Target: Thioredoxin-like fold domain-containing protein, from Clostridia (possibly one domain of it): MNIKVLGSGCMKCNKLEELVKEVVGEMGVDAKIEKITDIKEIAKTGILMTPGLVIDNEVKASGKLPSKAEVTQMITSVLAK

Starting nanobody, numbered sequentially along the chain: QVQLQESGGGLVQAGGSLRLSCAASGTTLRYYNAGWYRQAPGKEREFVAAIYANGVISYADSVKGRFTISRDNAKNTVYLQMNSLKPEDTAVYYCAVARDNEDDDDYEEYWGQGTQVTVSS

The predicted pose of the binder on its target:
Amino acid sequence: MNIKVLGSGCMKCNKLEELVKEVVGEMGVDAKIEKITDIKEIAKTGILMTPGLVIDNEVKASGKLPSKAEVTQMITSVLAK
Amino acid sequence: QVQLQESGGGLVQAGGSLRLSCAASGTTLRYYNAGWYRQAPGKEREFVAAIYANGVISYADSVKGRFTISRDNAKNTVYLQMNSLKPEDTAVYYCAVARDNEDDDDYEEYWGQGTQVTVSS
């Protein structure tokens, strides 16, 4: 599982990265977590606002900081594929 | 109240061109990131192009070199110029705009109702 956290220098972006690490650790999922800060790479994902959350190349959230429950559901949904 | 009105869709032969417009009311688009997305029948909505408030522009690989996104702040309108159209470009095209409100609870995102583009062979 590849998880990308998109954005830098914003409070929501940092909180999202920490939240993703927390959820992955609690679930015991084998996931590679990357923080993507290059604006041109972020723009290629097609999100209109940071923070962005991309799991296995699918955009799961943009602009808003998802809740812990929402992140858990997103990861669970990807695992069920 | 922010509203987006798409126009410019229609039926065109392969190789042809269309220009989509997304006119905003209720706000000034200057402060928004704007994008075009499309959804073909039986498929998920996909990214087409975006123009950010800071001037950054991005395109999906499938349209790069054929489509051009632009913004006219005086007309409060975002455009998508579509050249060299192919049957696989057939979809409903949606305009979307978003900005960060300094209050995290008020992230703003608005969508138009969509305009049909049909490219015949």

Structures and binding changes alike come from computer prediction; nothing here has been measured in a laboratory.

## Round 1: Ala98 to Tyr

In the binder's third CDR loop, Ala98 packs on the target's Leu48. The mutation Ala98 to Tyr replaces a very small side chain with a large aromatic one. Does the calculation favor it over the starting design, the first incumbent?

Result: It is disfavored, and the incumbent stays. The model settles on no reliable placement for Tyr98, so its contacts can't be read. A likely reason is size: the space beside Leu48 may suit a small residue better than a ring.

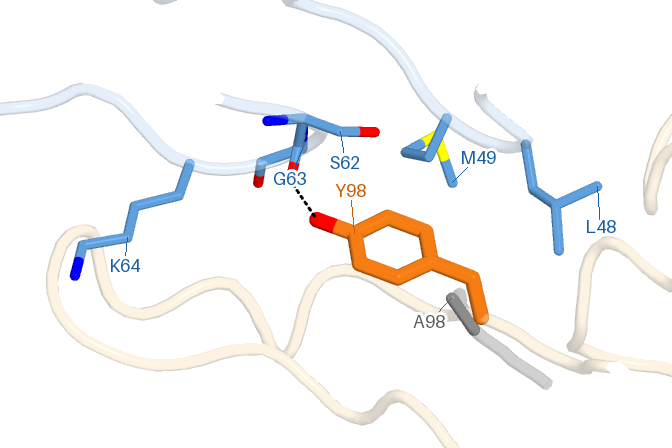
Close-up of Ala98 to Tyr, with the old side chain gray, the new one orange and target residues Leu48, Met49, Ser62, Gly63 and Lys64 blue. Here and below, any dashes link polar atoms that lie close in one sampled model; the description keeps to bonds found in a majority of the models.

## Round 2: Ser58 to Asp with Asp104 to Arg

Two mutations arrive together. In the second CDR loop, Ser58 hydrogen-bonds to the backbone of the target's Ala43 and packs on that residue; it becomes Asp. In the third, Asp104 packs on the target's Lys12; it becomes Arg. How does the pair compare with the incumbent?

Result: The calculation disfavors the pair, which is dropped. Neither new side chain has a dependable modelled position. Arg104 would bring positive charge towards a lysine, a plausible source of repulsion, but the two changes were never separated, so the loss can't be assigned to either.

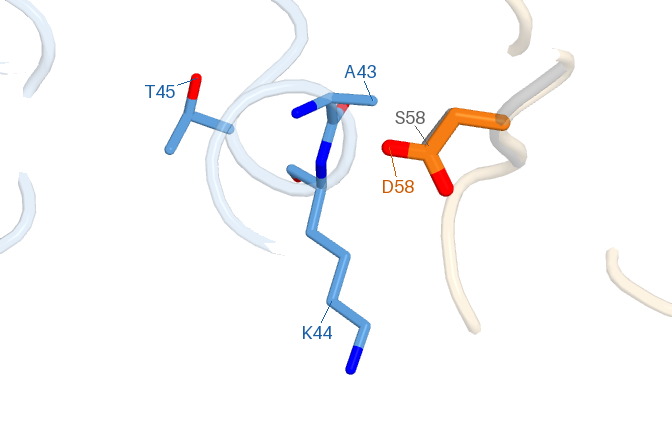
Close-up of Ser58 to Asp, laid onto the earlier design's pose, with target residues Ala43, Lys44 and Thr45.

## Round 3: Ala34 to Pro

Ala34, in the first CDR loop, makes only marginal contact with the target's Leu48. The mutation Ala34 to Pro introduces a ring that closes back onto the binder's own backbone. Does a position with so little contact tolerate it?

Result: No; this one is disfavored, and Ala34 remains in the incumbent. The new contacts are too uncertain to interpret. Since Ala34 contributes little directly, the cost may come from proline's stiffness altering the loop, though the contacts alone don't show this.

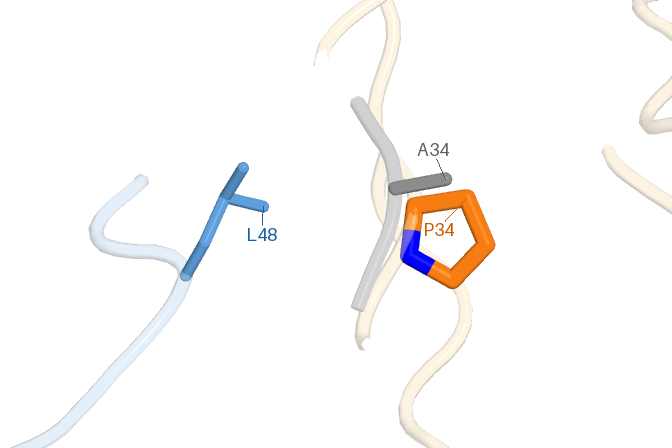
Close-up of Ala34 to Pro, with target residue Leu48.

## Round 4: Asn33 to Gly

Next door in the same loop, Asn33 hydrogen-bonds to the backbone of the target's Leu48 and also packs on that residue. The mutation Asn33 to Gly removes the side chain altogether. What is that side chain worth?

Result: Something, by this prediction: the mutation is disfavored and Asn33 is kept. No trustworthy pose emerges for Gly33. Still, glycine has no side chain with which to replace either the hydrogen bond or the packing, which probably explains the loss.

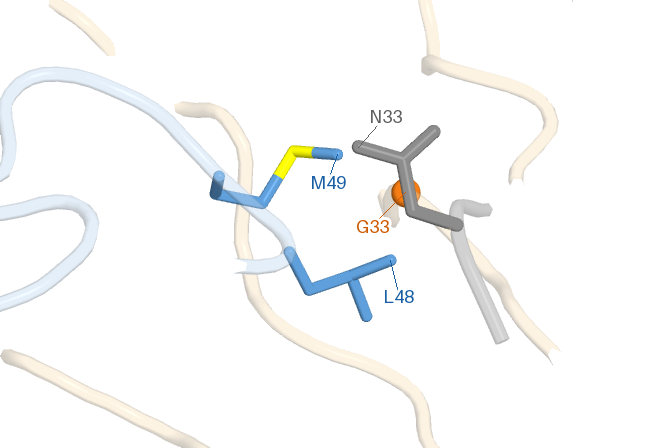
Close-up of Asn33 to Gly, with target residues Leu48 and Met49.

## Round 5: Tyr52 to Thr

Tyr52 sits in the second CDR loop. It packs on the target's Ala43 and Leu48 and hydrogen-bonds to the backbone of Ile47. The mutation Tyr52 to Thr retains a hydroxyl but gives up the aromatic ring. Is the hydroxyl enough?

Result: Apparently not. The calculation disfavors Thr52, and the incumbent keeps its tyrosine. Where the threonine would sit is unclear in the model, but a smaller side chain offers less surface to the nonpolar Ala43 and Leu48, a reasonable explanation for the drop.

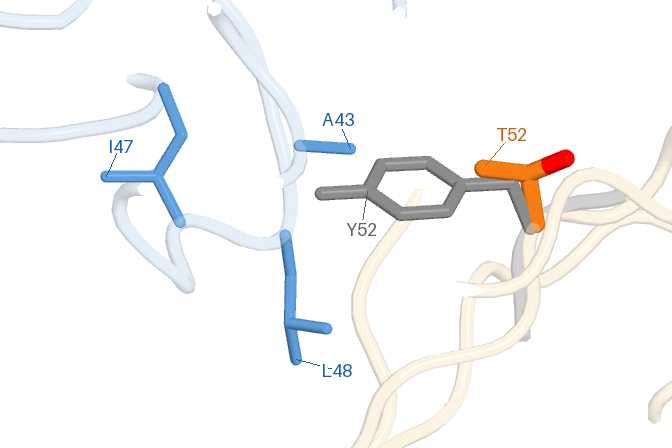
Close-up of Tyr52 to Thr, laid onto the earlier design's pose, with target residues Ala43, Ile47 and Leu48.

## Round 6: Asn33 to Val

Back at Asn33, with its hydrogen bond to the Leu48 backbone and its packing on the same target residue, the mutation is now to Val. This keeps a side chain of moderate size but makes it nonpolar. Can greasy contact with Leu48 stand in for the polar one?

Result: Val33 is disfavored, so Asn33 stays. Its contacts can't be pinned down. Valine's side chain cannot form the hydrogen bond that asparagine makes, and that is the likeliest reason.

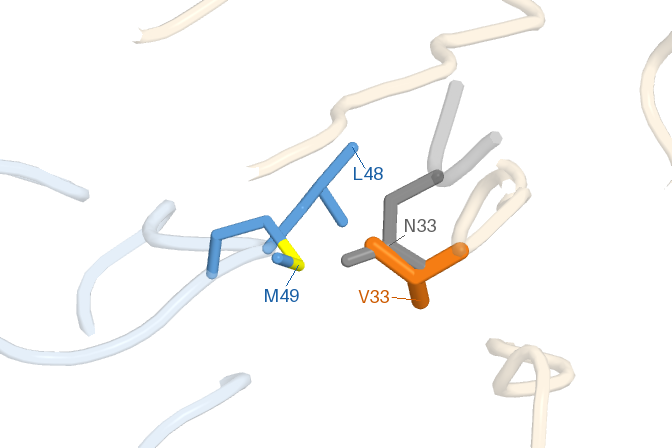
Close-up of Asn33 to Val, with target residues Leu48 and Met49.

## Round 7: Asn33 to Asp with Ser58 to Asp

Here both polar anchors change at once. Asn33, which bonds to and packs on the target's Leu48, becomes Asp; Ser58, which does the same with Ala43, also becomes Asp. Do two negative charges serve as well as two neutral polar groups?

Result: The pair is strongly disfavored, and the incumbent is unchanged. Neither aspartate is placed with any certainty. Putting charge beside backbone and nonpolar surface may be costly, but the result belongs to the pair, not to one member.

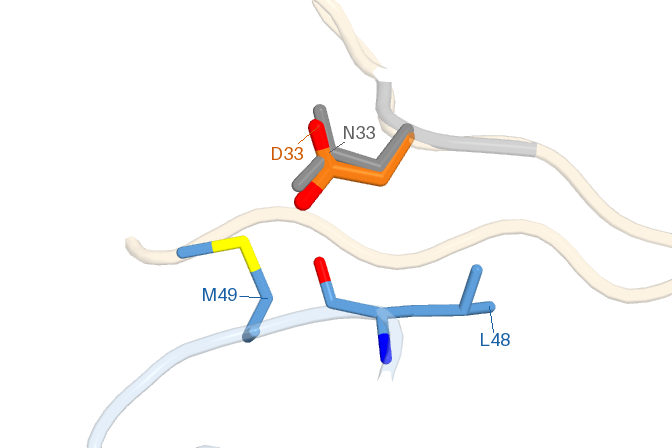
Close-up of Asn33 to Asp, laid onto the earlier design's pose, with target residues Leu48 and Met49.

## Round 8: Tyr52 to Trp

Tyr52 still packs on the target's Ala43 and Leu48 and bonds to the Ile47 backbone. The mutation Tyr52 to Trp offers a larger aromatic surface but no hydroxyl. Which matters more here?

Result: Trp52 is favored and becomes part of the new incumbent. It packs on Ile39, Ile42, Ala43 and Leu48, while the bond to Ile47 is no longer listed. Nearby, the binder's Val56 now packs on Ile39 and Lys40. Wider nonpolar contact probably outweighs the lost hydrogen bond.

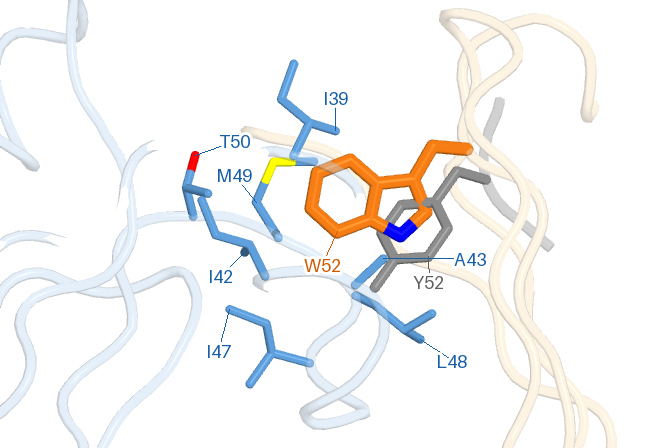
Close-up of Tyr52 to Trp, with target residues Ile39, Ile42, Ala43, Ile47, Leu48, Met49 and Thr50.

## Round 9: Ser58 to Met with Tyr59 to Gly

In the Trp52 incumbent, Ser58 packs on the target's Ala43, and its neighbor Tyr59 only grazes Lys44. Ser58 becomes Met, longer and nonpolar, while Tyr59 becomes Gly. Does this exchange help?

Result: It is strongly disfavored, and both original residues remain. The model gives no firm pose for either replacement. Methionine may be too bulky next to Ala43, and losing Tyr59 may matter in its own right; the data can't tell these apart.

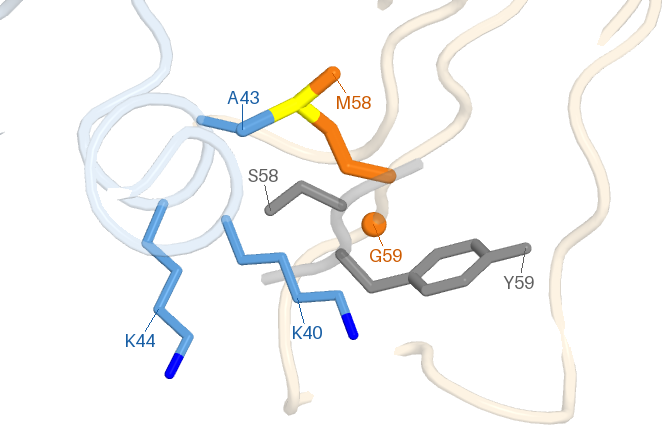
Close-up of Ser58 to Met and Tyr59 to Gly, with target residues Lys40, Ala43 and Lys44.

## Round 10: Gly35 to Leu

Gly35, at the end of the first CDR loop, has only slight contact with the target's Leu48. The mutation Gly35 to Leu adds a sizeable nonpolar side chain near a nonpolar target residue. Is there room for it?

Result: The calculation disfavors Leu35, and the glycine is retained. No settled contacts can be described. Matching greasy with greasy is not sufficient in this case, perhaps because the added bulk crowds its surroundings.

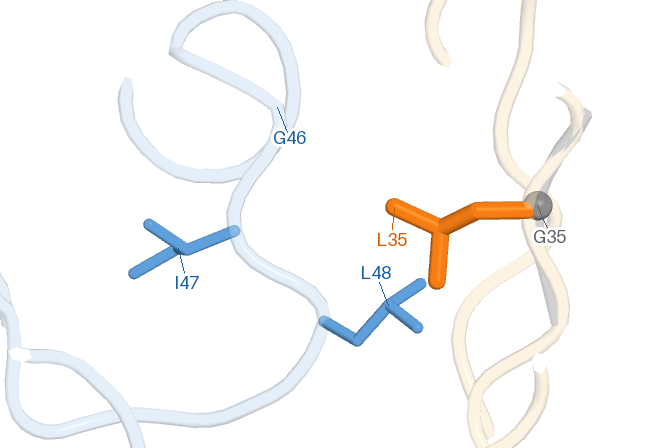
Close-up of Gly35 to Leu, laid onto the earlier design's pose, with target residues Gly46, Ile47 and Leu48.

## Round 11: Trp52 to Tyr with Asp100 to Arg

Trp52, packed on the target's Ile39, Ile42, Ala43 and Leu48, returns to Tyr. At the same time Asp100, in the third CDR loop, becomes Arg, although it forms a salt bridge with the target's Lys12. What happens when that charge is reversed?

Result: The pair is favored, and both mutations enter the incumbent. Tyr52 packs on Ile39, Ala43 and Leu48 and regains its bond to the Ile47 backbone. Arg100 lies near Lys12, an unfavorable pairing of like charges, but packs on Met49 and hydrogen-bonds to the backbones of Thr50 and Gly63. Those new contacts may repay the lost salt bridge, though the two changes were not tested apart.

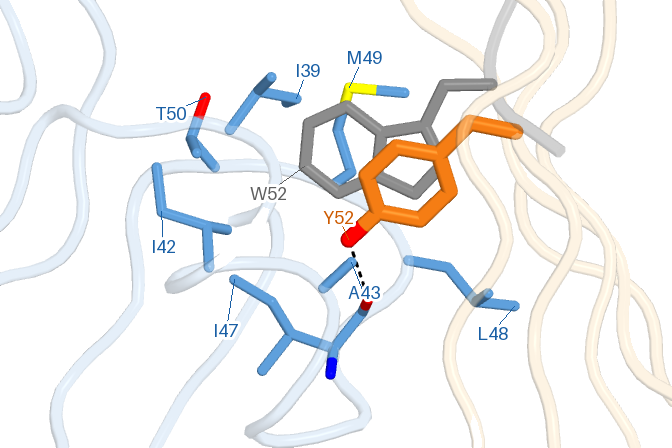
Close-up of Trp52 to Tyr, with target residues Ile39, Ile42, Ala43, Ile47, Leu48, Met49 and Thr50.

## Round 12: Ala50 to Leu

Ala50, where the second CDR loop begins, makes little more than glancing contact with the target's Leu48. The mutation Ala50 to Leu extends a nonpolar side chain from the same spot. Is the extra reach useful?

Result: Yes, this is favored, and Leu50 joins the incumbent. It packs on Ala43 and Gly46. Ser58 loses a hydrogen bond to the Lys44 backbone, but the added nonpolar contact seems to more than compensate.

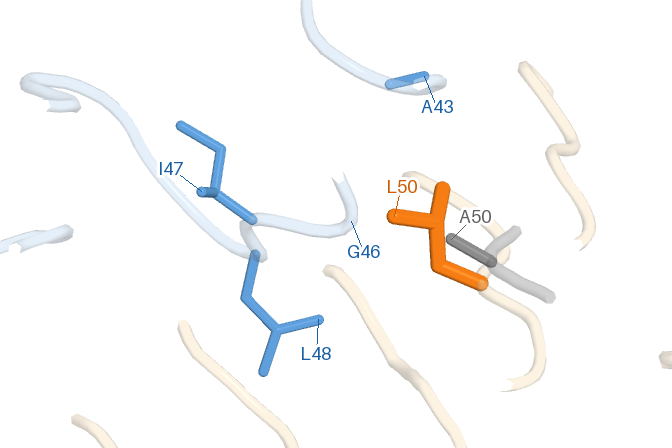
Close-up of Ala50 to Leu, with target residues Ala43, Gly46, Ile47 and Leu48.

## Round 13: Tyr52 to Lys

Tyr52 now packs on the target's Ile39, Ala43 and Leu48 and bonds to the Ile47 backbone. The mutation Tyr52 to Lys substitutes a long, flexible, positively charged chain. Can length replace the ring?

Result: The calculation strongly disfavors it, and Tyr52 is kept. Lys52 holds no lasting contact with the target. Asn33 stops packing on Leu48, and Leu50 loses Ala43 and Gly46; new packing by Ala96 and Glu109 on Leu48, and by Arg100 on Lys12, doesn't make up for it. A charged group is probably a poor match for this nonpolar patch.

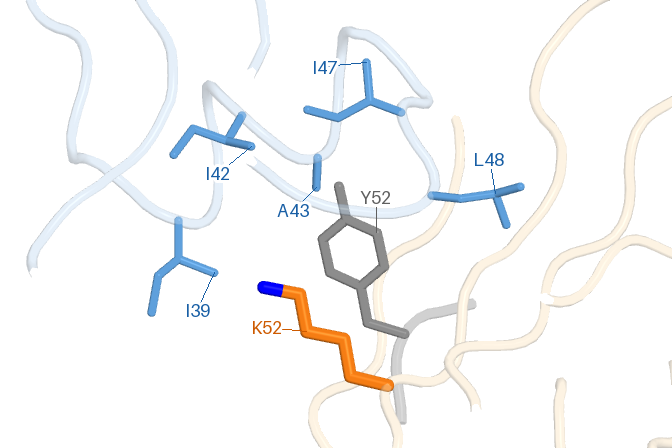
Close-up of Tyr52 to Lys, with target residues Ile39, Ile42, Ala43, Ile47 and Leu48.

## Round 14: Ala98 to Trp

Ala98 still packs on the target's Leu48. The mutation Ala98 to Trp installs the largest natural side chain there, in an incumbent that now carries Arg100 and Leu50. Does the changed setting make room?

Result: Trp98 is strongly disfavored, so alanine remains. Its modelled position is not reliable enough to read. Bulk is again the probable problem, in line with the earlier tyrosine at this position.

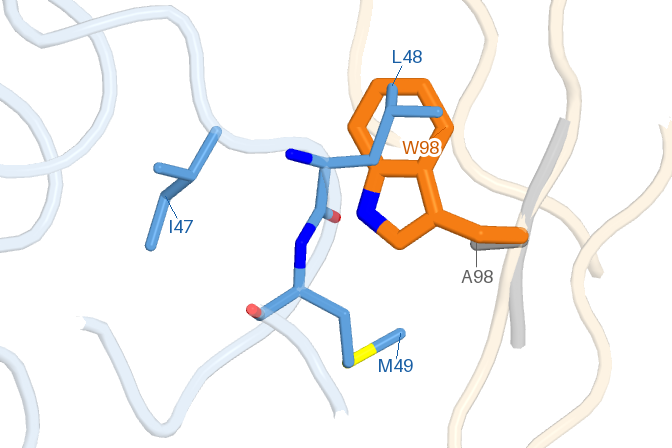
Close-up of Ala98 to Trp, laid onto the earlier design's pose, with target residues Ile47, Leu48 and Met49.

## Round 15: Tyr52 to Ser with Ser58 to Glu

Two second-loop residues change. Tyr52, with its packing on the target's Ile39, Ala43 and Leu48 and its bond to Ile47, becomes Ser. Ser58, which bonds to and packs on Ala43, becomes Glu. Can an acid near the target's lysines offset a lost ring?

Result: The combination is strongly disfavored and goes no further. Ser52 has no stable target contact, while Glu58 packs on Ile39 and Lys40. Asn33 shifts from Leu48 to Met49, Leu50 loses both its partners, Phe47 gains Ala43, and the binder's Lys64 comes near the like-charged Lys40. Losing the aromatic surface likely contributes, but the shares of the two mutations are unknown.

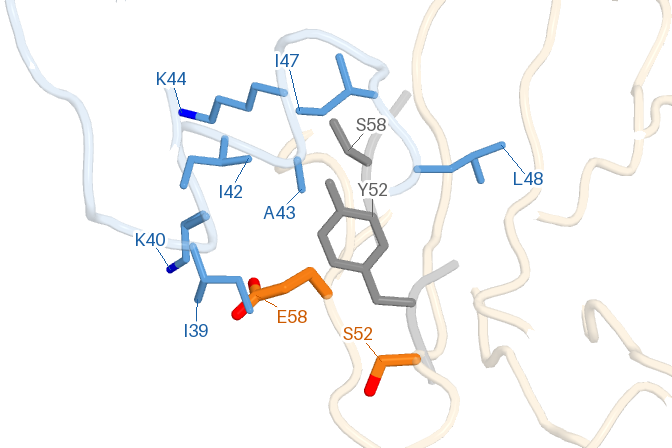
Close-up of Tyr52 to Ser and Ser58 to Glu, with target residues Ile39, Lys40, Ile42, Ala43, Lys44, Ile47 and Leu48.

## Round 16: Asn54 to Gln

Asn54, in the second CDR loop, is at the fringe of the interface, with faint contact to the target's Ile39. The mutation Asn54 to Gln keeps the same polar group on a slightly longer chain. Does the extra length count?

Result: The calculation is indifferent, and the incumbent keeps Asn54. Gln54 touches Ile39 just as lightly, so a neutral outcome fits such a conservative change.

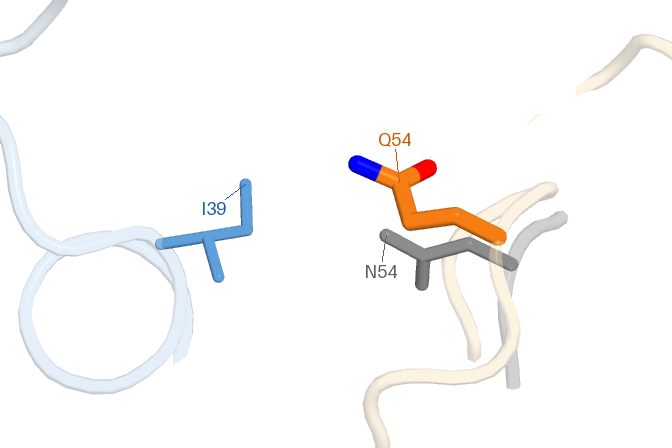
Close-up of Asn54 to Gln, with target residue Ile39.

## Round 17: Leu50 to Ile

Leu50 packs on the target's Ala43 and Gly46. The mutation Leu50 to Ile preserves size and nonpolar character but moves the branch point. Is shape critical here?

Result: Neither favored nor disfavored, the mutation is not adopted. Ile50 packs on Gly46 and Leu48, and Glu109 gains Leu48. In exchange, Asn33 and Tyr52 lose their packing on Leu48, and Ser58 its bond to Ala43. These gains and losses may roughly cancel.

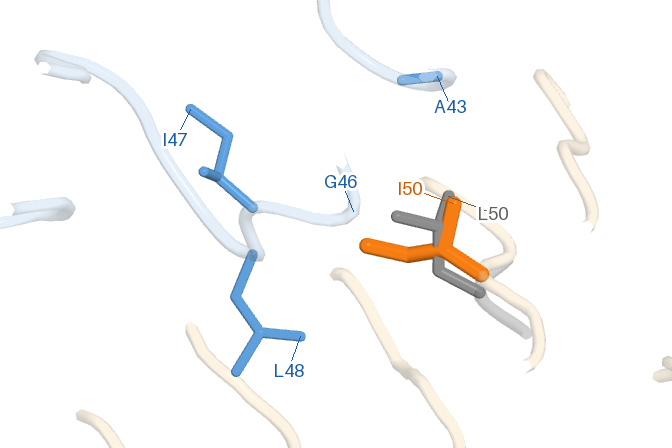
Close-up of Leu50 to Ile, with target residues Ala43, Gly46, Ile47 and Leu48.

## The final design

The overall best is the incumbent from Round 12. It differs from the start by Asp100 to Arg and Ala50 to Leu, has Tyr52 as at the outset, and is strongly favored over the starting design, with a confidently predicted interface.

Final nanobody: QVQLQESGGGLVQAGGSLRLSCAASGTTLRYYNAGWYRQAPGKEREFVALIYANGVISYADSVKGRFTISRDNAKNTVYLQMNSLKPEDTAVYYCAVARRNEDDDDYEEYWGQGTQVTVSS

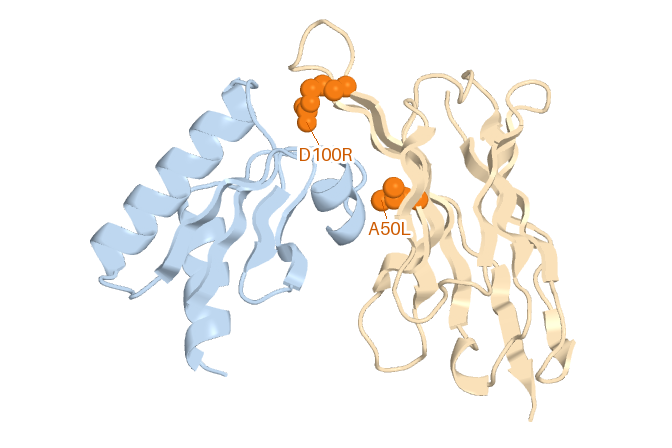
The whole final complex, target pale blue and binder pale orange, with the side chains that differ from the start as orange spheres.

## What this target wants from a binder

The predictions favor a binder that covers the nonpolar patch formed by the target's Ile39, Ala43 and Leu48 while bonding to the exposed backbone of the loop that follows. Position 52 is central and calls for an aromatic residue: tyrosine and tryptophan both serve, whereas threonine and lysine are disfavored, as is serine in a paired test. Position 50 benefits from a medium-sized nonpolar side chain, with leucine and isoleucine about equal.

Position 33 favors asparagine, which pairs a hydrogen bond with packing at Leu48; glycine and valine each fall short. Serine at 58 looks valuable beside Ala43, but every replacement there came with a second mutation, so that lesson is tentative. Position 98 should stay small, since both large aromatics are disfavored, and positions 34 and 35 are best left as alanine and glycine, judging from the single replacement tried at each.

Near Lys12, charge matching is not the whole story. Arginine at 100 came in with a favored pair despite the like charge, perhaps through its contacts with Met49, Thr50 and Gly63, while Asp105 forms a salt bridge with Lys12 in the final model. What the predictions warn against is bulk at tight positions, charge in place of the ring at 52, and the loss of side chains that bond to the target's backbone.